Student: What surface does this antibody Fv cover on its target, an anti-sigma factor antagonist from Streptomyces?

The target sequence is: MDAPGVPAEHALLILEAPFTDPPAHVLTVRGVIGIEDEEELTGAFARATASGDPVIIDLAALSHDDELLLGLLLTAQRACRLILVGPLPPLFVQRLDRTCTHDLFSVQPSLTRALADLTS

The starting design is: VH: QVQLVQSGAEVKKPGASVKVSCKASGYTFTDGVINWMRQAPGQGLEWMGWINTKSGVTTYADKFQGRVTFTLDTSISTAYMELSRLRSDDTAVYYCARVSFRKDDGESGTAIWGQGTLVTVSS VL: DVVMTQSPLSLPVTLGQPASISCRSSQSFLHSYGALFLHWYLQKPGQSPQLLIYLLSDRASGVPDRFSGSGSGTDFTLKISRVEAEDVGVYYCMQPFHDDPTFGQGTKLEIK

This is the structural model for those sequences.
């Protein structure tokens, strides 16, 4: 339970944005992933990866991850080209280190850099 | 070639400390984590913890919290594990390992383990 | 911690025959995605462990295609389609995902 006066901005927010030049899907995940968010987050990933076009997952505003996130990222990685936008949350970095999955993901410092990487 | 070369066997008395070194070569040392495991004679593998070789952040297994310390000397690409207040049931082969799963371009993952360091704790 | 339970603990096999090793995790908290974090190691006699299978089903560098991994939920399987003499050793499953990483207790494969 947060202290009084803390904004409700910690709730999970997912923004989905398709691009056509280059073809890509941008999924922005911000706030806190909780147990109740599994269906929403899984659905967003399924939609983003459905075409097989590159997917950019923007995690720069993610406060807390869940074990679900890393599983969805691994699944997306196997389905399509995947780029993450950081900075990644410190606890998520620790999860990557623990699971030895840090080398599986390309991380760019901004959406602009991630989109530029797609045209390289 | 990618290698992890560990320091030699040690014989210790209960209550002492041991420090095992793990020298890396053939890859960029600060590019990942070093895991530490042990294996008691005739037993299976046990994870002791890891250290991020870039940030220096450590995680220790609950069983070893308070007794184990991981450190680095990046100038010589070497990781260290120190275990204190040794008991006879700390007799084991101690391993360092670097695990790297490859990128999504279809290349295979790798795991490089040191040769092991036997630590014997006896009266 | 998540307990990984292997079966069988001892596996005598005739050369050229298939072999199968089971690994079960104590925790079903790992959604279907959590199953992806299962790895298999082989420790040949007198050697350090070597990675065989990572992320459930991907073969490590240099591992022949007669090795395969599969599973879901809490139940995982390593299969060897045709056992060769060089496959002798102790096989460990390992999960690095939930709490502290844990290994199975090992399955000793030997030739009859």
């Amino acid at each position: 339970m947060d202290a009084p006066g803390v904004p409700a901005e910690h709730a999970l927010l997912i923004l989905e944005a398709p691009f056509t030049d280059p073809p890509a899907h941008v999924l922005t995940v911000r706030g806190v992933i909780g147990i109740e968010d599994e269906e929403e987050l899984t659905g967003a990933f399924a939609r983003a990866t459905a075409s097989g076009d590159p997917v950019i997952i923007d995690l720069a505003a993610l406060s807390h991850d869940d074990e679900l996130l890393l599983g969805l990222l691994l699944t997306a990685q196997r389905a399509c080209r995947l780029i993450l936008v950081g900075p990644l949350p410190p606890l998520f970095v620790q999860r990557l280190d623990r699971t030895c999955t840090h080398d599986l993901f390309s991380v760019q410092p901004s959406l602009t850099r991630a989109l530029a990487d797609l045209t390289s | 070639q990618v290698q992890l070369v560990q320091s030699g066997a040690e014989v210790k008395k209960p209550g002492a400390s041991v420090k095992v070194s793990c020298k890396a070569s053939g890859y960029t040392f600060t590019d990942g984590v070093i895991n530490w495991m042990r294996q008691a004679p005739g037993q299976g593998l046990e994870w002791m913890g890891w250290i991020n070789t870039k940030s220096g952040v450590t995680t220790y297994a609950d069983k070893f919290q308070g007794r184990v310390t991981f450190t680095l000397d990046t100038s010589i690409s070497t990781a260290y594990m120190e275990l204190s207040r040794l008991r006879s049931d700390d007799t084991a082969v101690y391993y360092c390992a670097r695990v790297s799963f490859r990128k999504d371009d279809g290349e295979s993952g790798t795991a490089i383990w040191g040769q092991g360091t036997l630590v014997t704790v006896s009266s | 911690d998540v307990v990984m339970t292997q079966s069988p603990l001892s596996l005598p096999v005739t050369l050229g025959q298939p072999a199968s090793i089971s690994c079960r995790s104590s925790q079903s908290f790992l959604h279907s995605y959590g199953a992806l974090f299962l790895h298999w190691y082989l420790q040949k006699p007198g050697q350090s462990p070597q990675l065989l299978i990572y992320l459930l089903s991907d073969r490590a560098s240099g591992v022949p295609d007669r090795f395969s991994g599969s599973g879901s939920g809490t139940d995982f399987t390593l299969k060897i389609s045709r056992v060769e003499a060089e496959d002798v050793g102790v096989y460990y499953c390992m999960q690095p995902f939930h709490d502290d990483p844990t290994f199975g207790q090992g399955t000793k494969l030997e030739i009859k």

Tutor: A mostly helical one. The light chain lies over a nonpolar patch of target Leu68, Leu70, Leu72 and Leu74, with Arg78 nearby. The heavy chain meets the target stretch from Asp97 to Leu104, sharing part of it with the light chain. Residues labelled heavy or light belong to the antibody and are numbered sequentially along each chain. All structures and outcomes here come from computation, not from measurement.

Student: How does the candidate with light Phe29Leu/Asp99Thr fare?

Tutor: It brings a large predicted loss, so the starting design remains the reference, our best so far. Light Phe29 in CDR-L1 only grazes target Glu67, while light Asp99 in CDR-L3 makes a backbone hydrogen bond to target Arg98. The candidate has no reliable bound structure, so its contacts are unknown. Losing the ring could unsettle a loop, and losing the acid could weaken attraction to the arginine, but the effects cannot be separated.

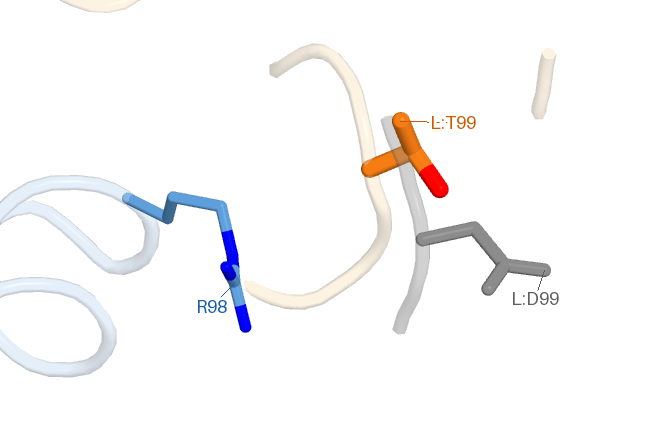
Light Asp99Thr beside target Arg98, with the old side chain gray, the new one orange and the target blue. Only one of the repeated predictions is pictured each time, with dashes for its possible hydrogen bonds; the description keeps to bonds found in a majority of the models.

Student: What about heavy Val99Leu?

Tutor: Predicted binding is weaker. Heavy Val99 in CDR-H3 rests against target Cys100. Leucine is also nonpolar, but it branches farther from the backbone and may fit that space poorly. This is an inference, since the edited complex cannot be modelled confidently.

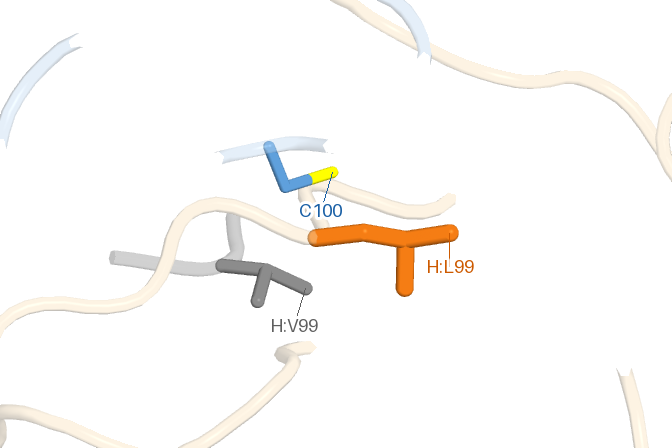
Heavy Val99Leu beside target Cys100.

Student: And heavy Lys103Leu?

Tutor: It comes out behind in the prediction. This CDR-H3 lysine just brushes target Asp103 and Leu104, and the candidate's placement is uncertain. Such slight contacts explain little, though a positive charge may be useful near the aspartate.

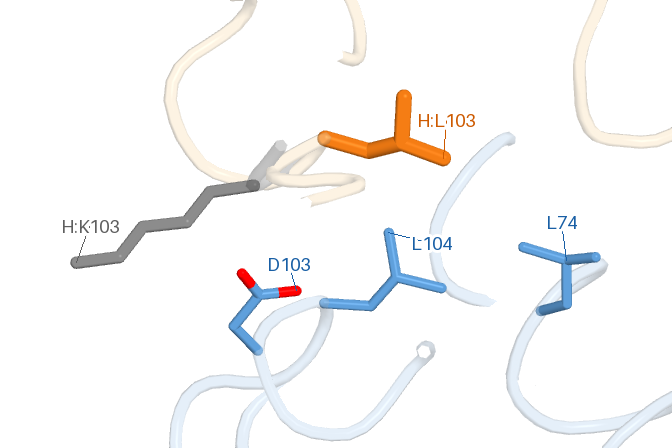
Heavy Lys103Leu with target Leu74, Asp103 and Leu104.

Student: What does heavy Lys103Ile do?

Tutor: It too is predicted to impair binding, leaving the reference unchanged. Again there is no dependable structure to show what replaces the lysine's glancing contacts. Two differently shaped nonpolar residues fall behind, which suggests that lost charge or polarity matters more here than branching.

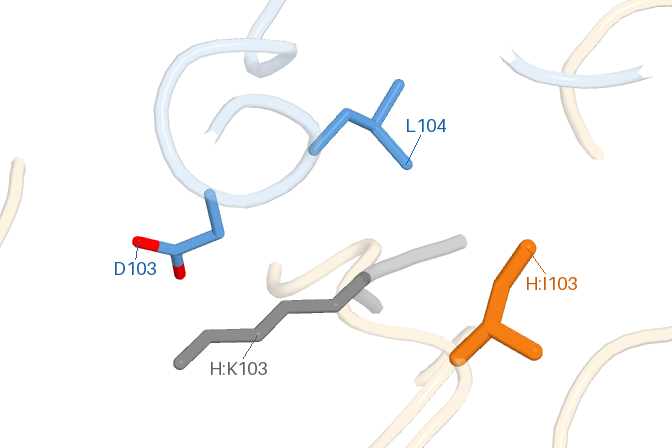
Heavy Lys103Ile laid onto the earlier design's pose, with target Asp103 and Leu104.

Student: How about heavy Phe101Val/light Phe97Leu?

Tutor: The pair gives a predicted loss. Heavy Phe101 in CDR-H3 lies against target Cys100, Thr101 and Leu104. Light Phe97 in CDR-L3 touches target Glu67 and Thr99 and makes a backbone hydrogen bond to Arg98. Smaller side chains probably cover less of this surface, but the new arrangement is unclear, and neither edit can be blamed alone.

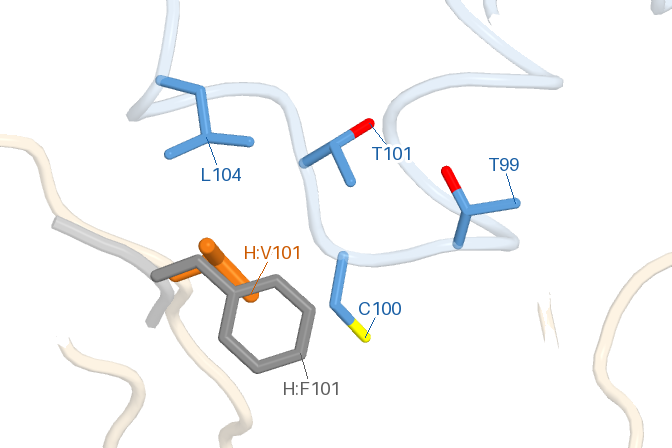
Heavy Phe101Val with target Thr99, Cys100, Thr101 and Leu104.

Student: What happens with heavy Trp50Tyr/light Phe37Gln?

Tutor: Predicted binding is much stronger, and this candidate becomes the reference. In CDR-H2, heavy Tyr50 keeps the tryptophan's contacts with target Asp97 and Arg98 and adds a hydrogen bond to the backbone of target Gln94, a job suited to its hydroxyl. In CDR-L1, light Phe37 touches target Leu70, Leu74, Thr99 and Thr101, whereas glutamine reaches only Leu74. The new bond may help, or the slimmer glutamine may let the chains settle better, but neither edit is isolated.

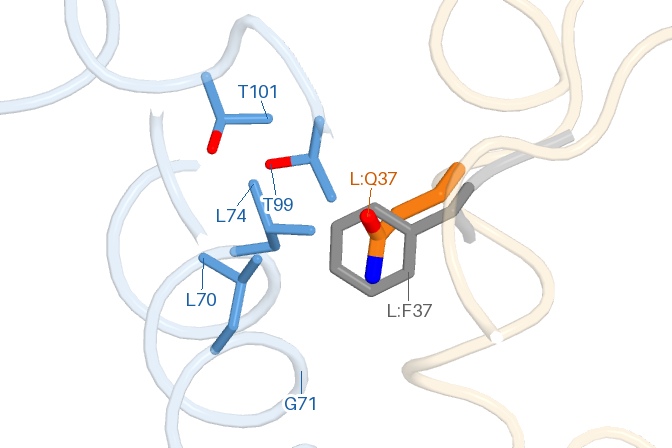
Light Phe37Gln with target Leu70, Gly71, Leu74, Thr99 and Thr101.

Student: Where does heavy Val33His land?

Tutor: Behind the new reference in the prediction, so valine stays. Heavy Val33 in CDR-H1 sits against target Asp97. Histidine keeps that contact, adds a hydrogen bond to it and reaches target His102. However, the bond from heavy Tyr50 to target Gln94 disappears. The larger ring may shift its surroundings at a cost that outweighs its own contacts.

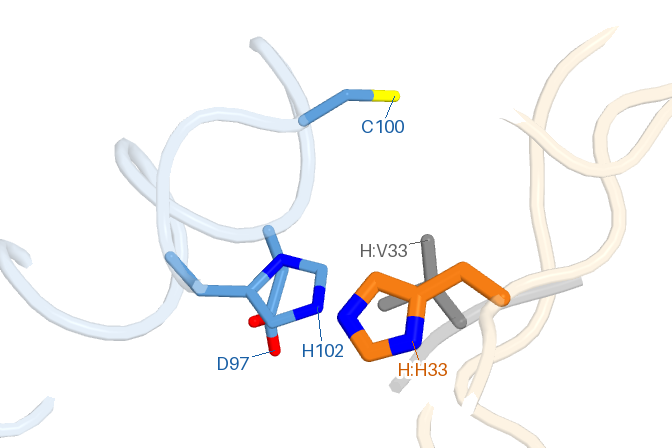
Heavy Val33His with target Asp97, Cys100 and His102.

Student: And light Pro96Ser?

Tutor: That is predicted to improve binding, and it joins the reference. Just before the edit, this CDR-L3 proline makes a backbone hydrogen bond to target Arg98. Serine instead nestles against target Thr99, and light Gln37 gains contact with target Leu70. Releasing proline's backbone constraint may let the neighbouring loops fit more closely.

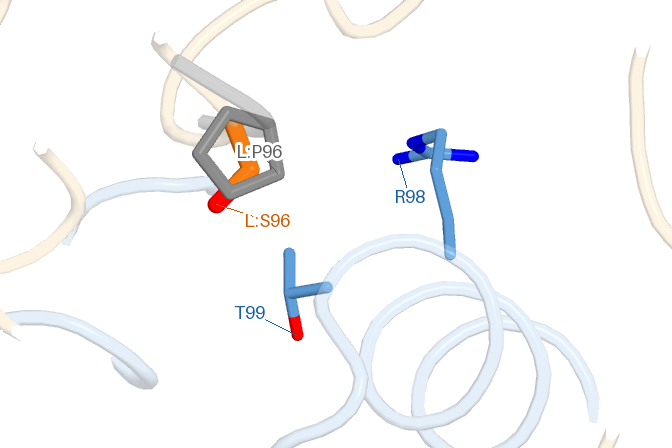
Light Pro96Ser with target Arg98 and Thr99.

Student: What comes of heavy Lys103Arg?

Tutor: Predicted binding is about the same, so lysine is kept. Both residues lean on target Leu104. Arginine preserves the charge, which may be why it is tolerated where leucine and isoleucine are not, although those belong to an earlier reference. It also brings that charge close to the positive target Arg78, and heavy Arg102 loses a salt bridge to target Asp103.

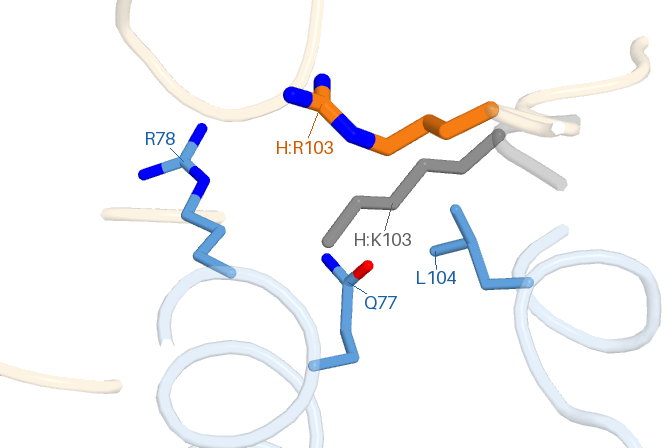
Heavy Lys103Arg with target Gln77, Arg78 and Leu104.

Student: How does heavy Val99Ile compare?

Tutor: It is roughly level in the prediction, and valine remains. Isoleucine holds the contact with target Cys100. Elsewhere, heavy Val57 meets target Gln94 and heavy Phe101 forms a backbone-to-backbone hydrogen bond with target Cys100, without clear benefit. Unlike leucine, isoleucine branches next to the backbone as valine does, so shape may be what this site selects.

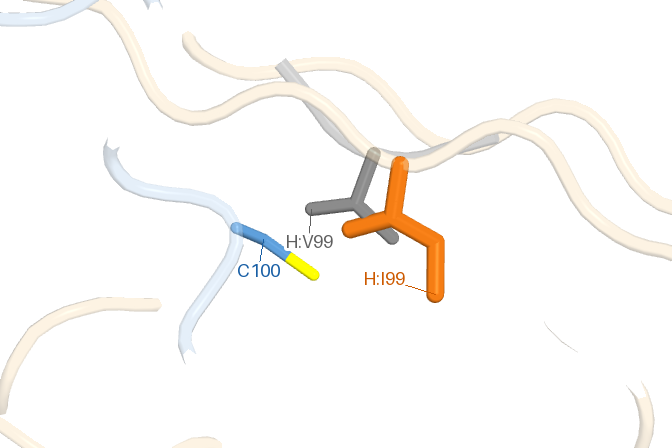
Heavy Val99Ile beside target Cys100.

Student: What about heavy Asn35Leu?

Tutor: A predicted gain, carried forward into the reference. Heavy Asn35 in CDR-H1 hardly reaches target Cys100, while leucine packs against it, joining heavy Val99 and Phe101. Cysteine is fairly nonpolar, so a hydrocarbon neighbour plausibly suits it better than an amide that needs hydrogen-bond partners.

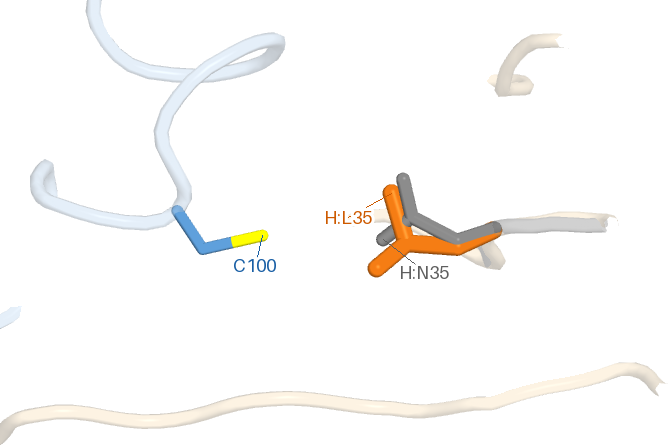
Heavy Asn35Leu beside target Cys100.

Student: And light Leu55Met?

Tutor: The prediction hardly moves, so the reference keeps leucine. Light Leu55 in CDR-L2 touches target Leu74 and makes a backbone hydrogen bond to target Arg78. Methionine retains the nonpolar contact without the bond, suggesting that either side chain can cover this part of the leucine patch.

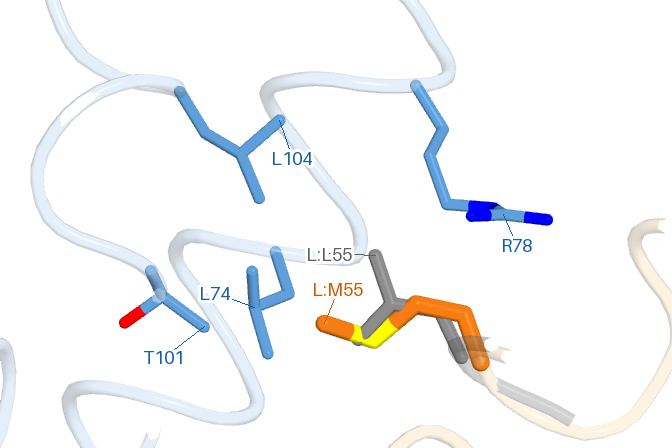
Light Leu55Met with target Leu74, Arg78, Thr101 and Leu104.

Student: What does heavy Leu35Asp/Phe101Val do?

Tutor: Predicted binding is far weaker, and neither edit is kept. Both original residues contact target Cys100, with the phenylalanine also covering Thr101 and Leu104. No trustworthy complex emerges for the candidate. Aspartate would put a charge into a nonpolar cluster while valine shrinks its cover, though each edit's share is unknown.

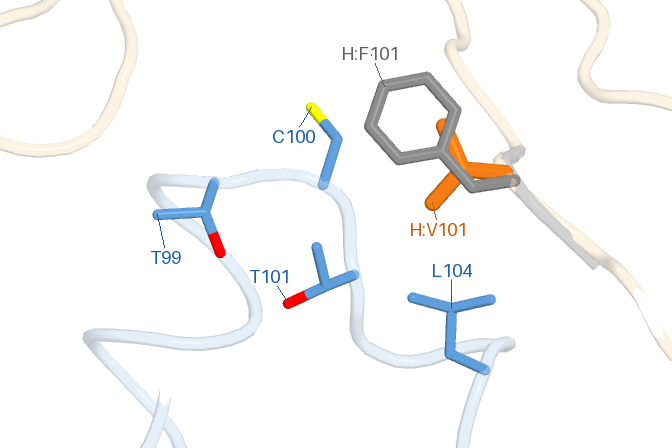
Heavy Phe101Val near target Thr99, Cys100, Thr101 and Leu104.

Student: How does light Gln37Trp fare?

Tutor: It comes out far behind in the prediction, so glutamine stays. Tryptophan keeps glutamine's contacts with target Leu70 and Leu74 and adds Thr99 and Thr101, matching the starting phenylalanine. But other contacts vanish: heavy Trp47 with target Arg98, light Tyr33 with target Thr42, and light Leu36 with target Thr75. A bulky ring here may prop the surfaces apart, which also fits the predicted gain of the pair that removes phenylalanine.

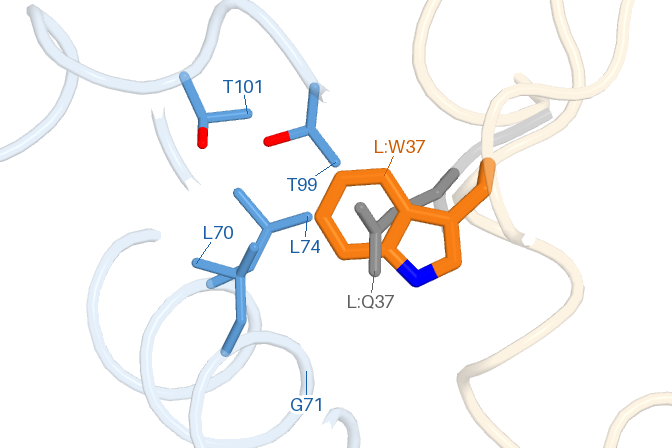
Light Gln37Trp with target Leu70, Gly71, Leu74, Thr99 and Thr101.

Student: Which design is best overall?

Tutor: The one carrying heavy Asn35Leu/Trp50Tyr and light Phe37Gln/Pro96Ser. It shows a large predicted gain over the start, with a confidently modelled interface.

Its sequence is: VH: QVQLVQSGAEVKKPGASVKVSCKASGYTFTDGVILWMRQAPGQGLEWMGYINTKSGVTTYADKFQGRVTFTLDTSISTAYMELSRLRSDDTAVYYCARVSFRKDDGESGTAIWGQGTLVTVSS VL: DVVMTQSPLSLPVTLGQPASISCRSSQSFLHSYGALQLHWYLQKPGQSPQLLIYLLSDRASGVPDRFSGSGSGTDFTLKISRVEAEDVGVYYCMQSFHDDPTFGQGTKLEIK

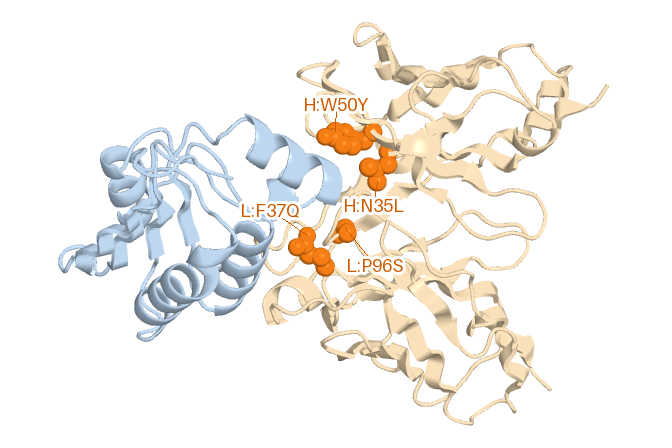
The whole final complex, with the target pale blue, the binder pale orange and side chains that differ from the start as orange spheres.

Student: So what does this target want from a binder?

Tutor: The predictions favor nonpolar packing around target Cys100: leucine at heavy 35, valine or isoleucine at heavy 99, and probably phenylalanine at heavy 101, which changes only in paired edits. Heavy Tyr50 supplies a ring against target Asp97 and Arg98 and a hydrogen bond to Gln94. On the leucine patch, they favor leucine or methionine at light 55 and a slim glutamine at light 37, with serine at light 96 beside target Thr99.

Polar contacts, untested by edits, complete the modelled interface. Heavy Asn52 and Ser100 bond to target Asp97 and Asp103, light His31 and His98 bond to target Glu38 and Glu67, and light Asp58 pairs with target Arg78.

The predictions argue against tryptophan at light 37, histidine at heavy 33, leucine at heavy 99, nonpolar replacements for the positive residue at heavy 103 and, less certainly, an acid at heavy 35. They favor a side chain that lets its neighbours fit over one that gathers contacts at their expense.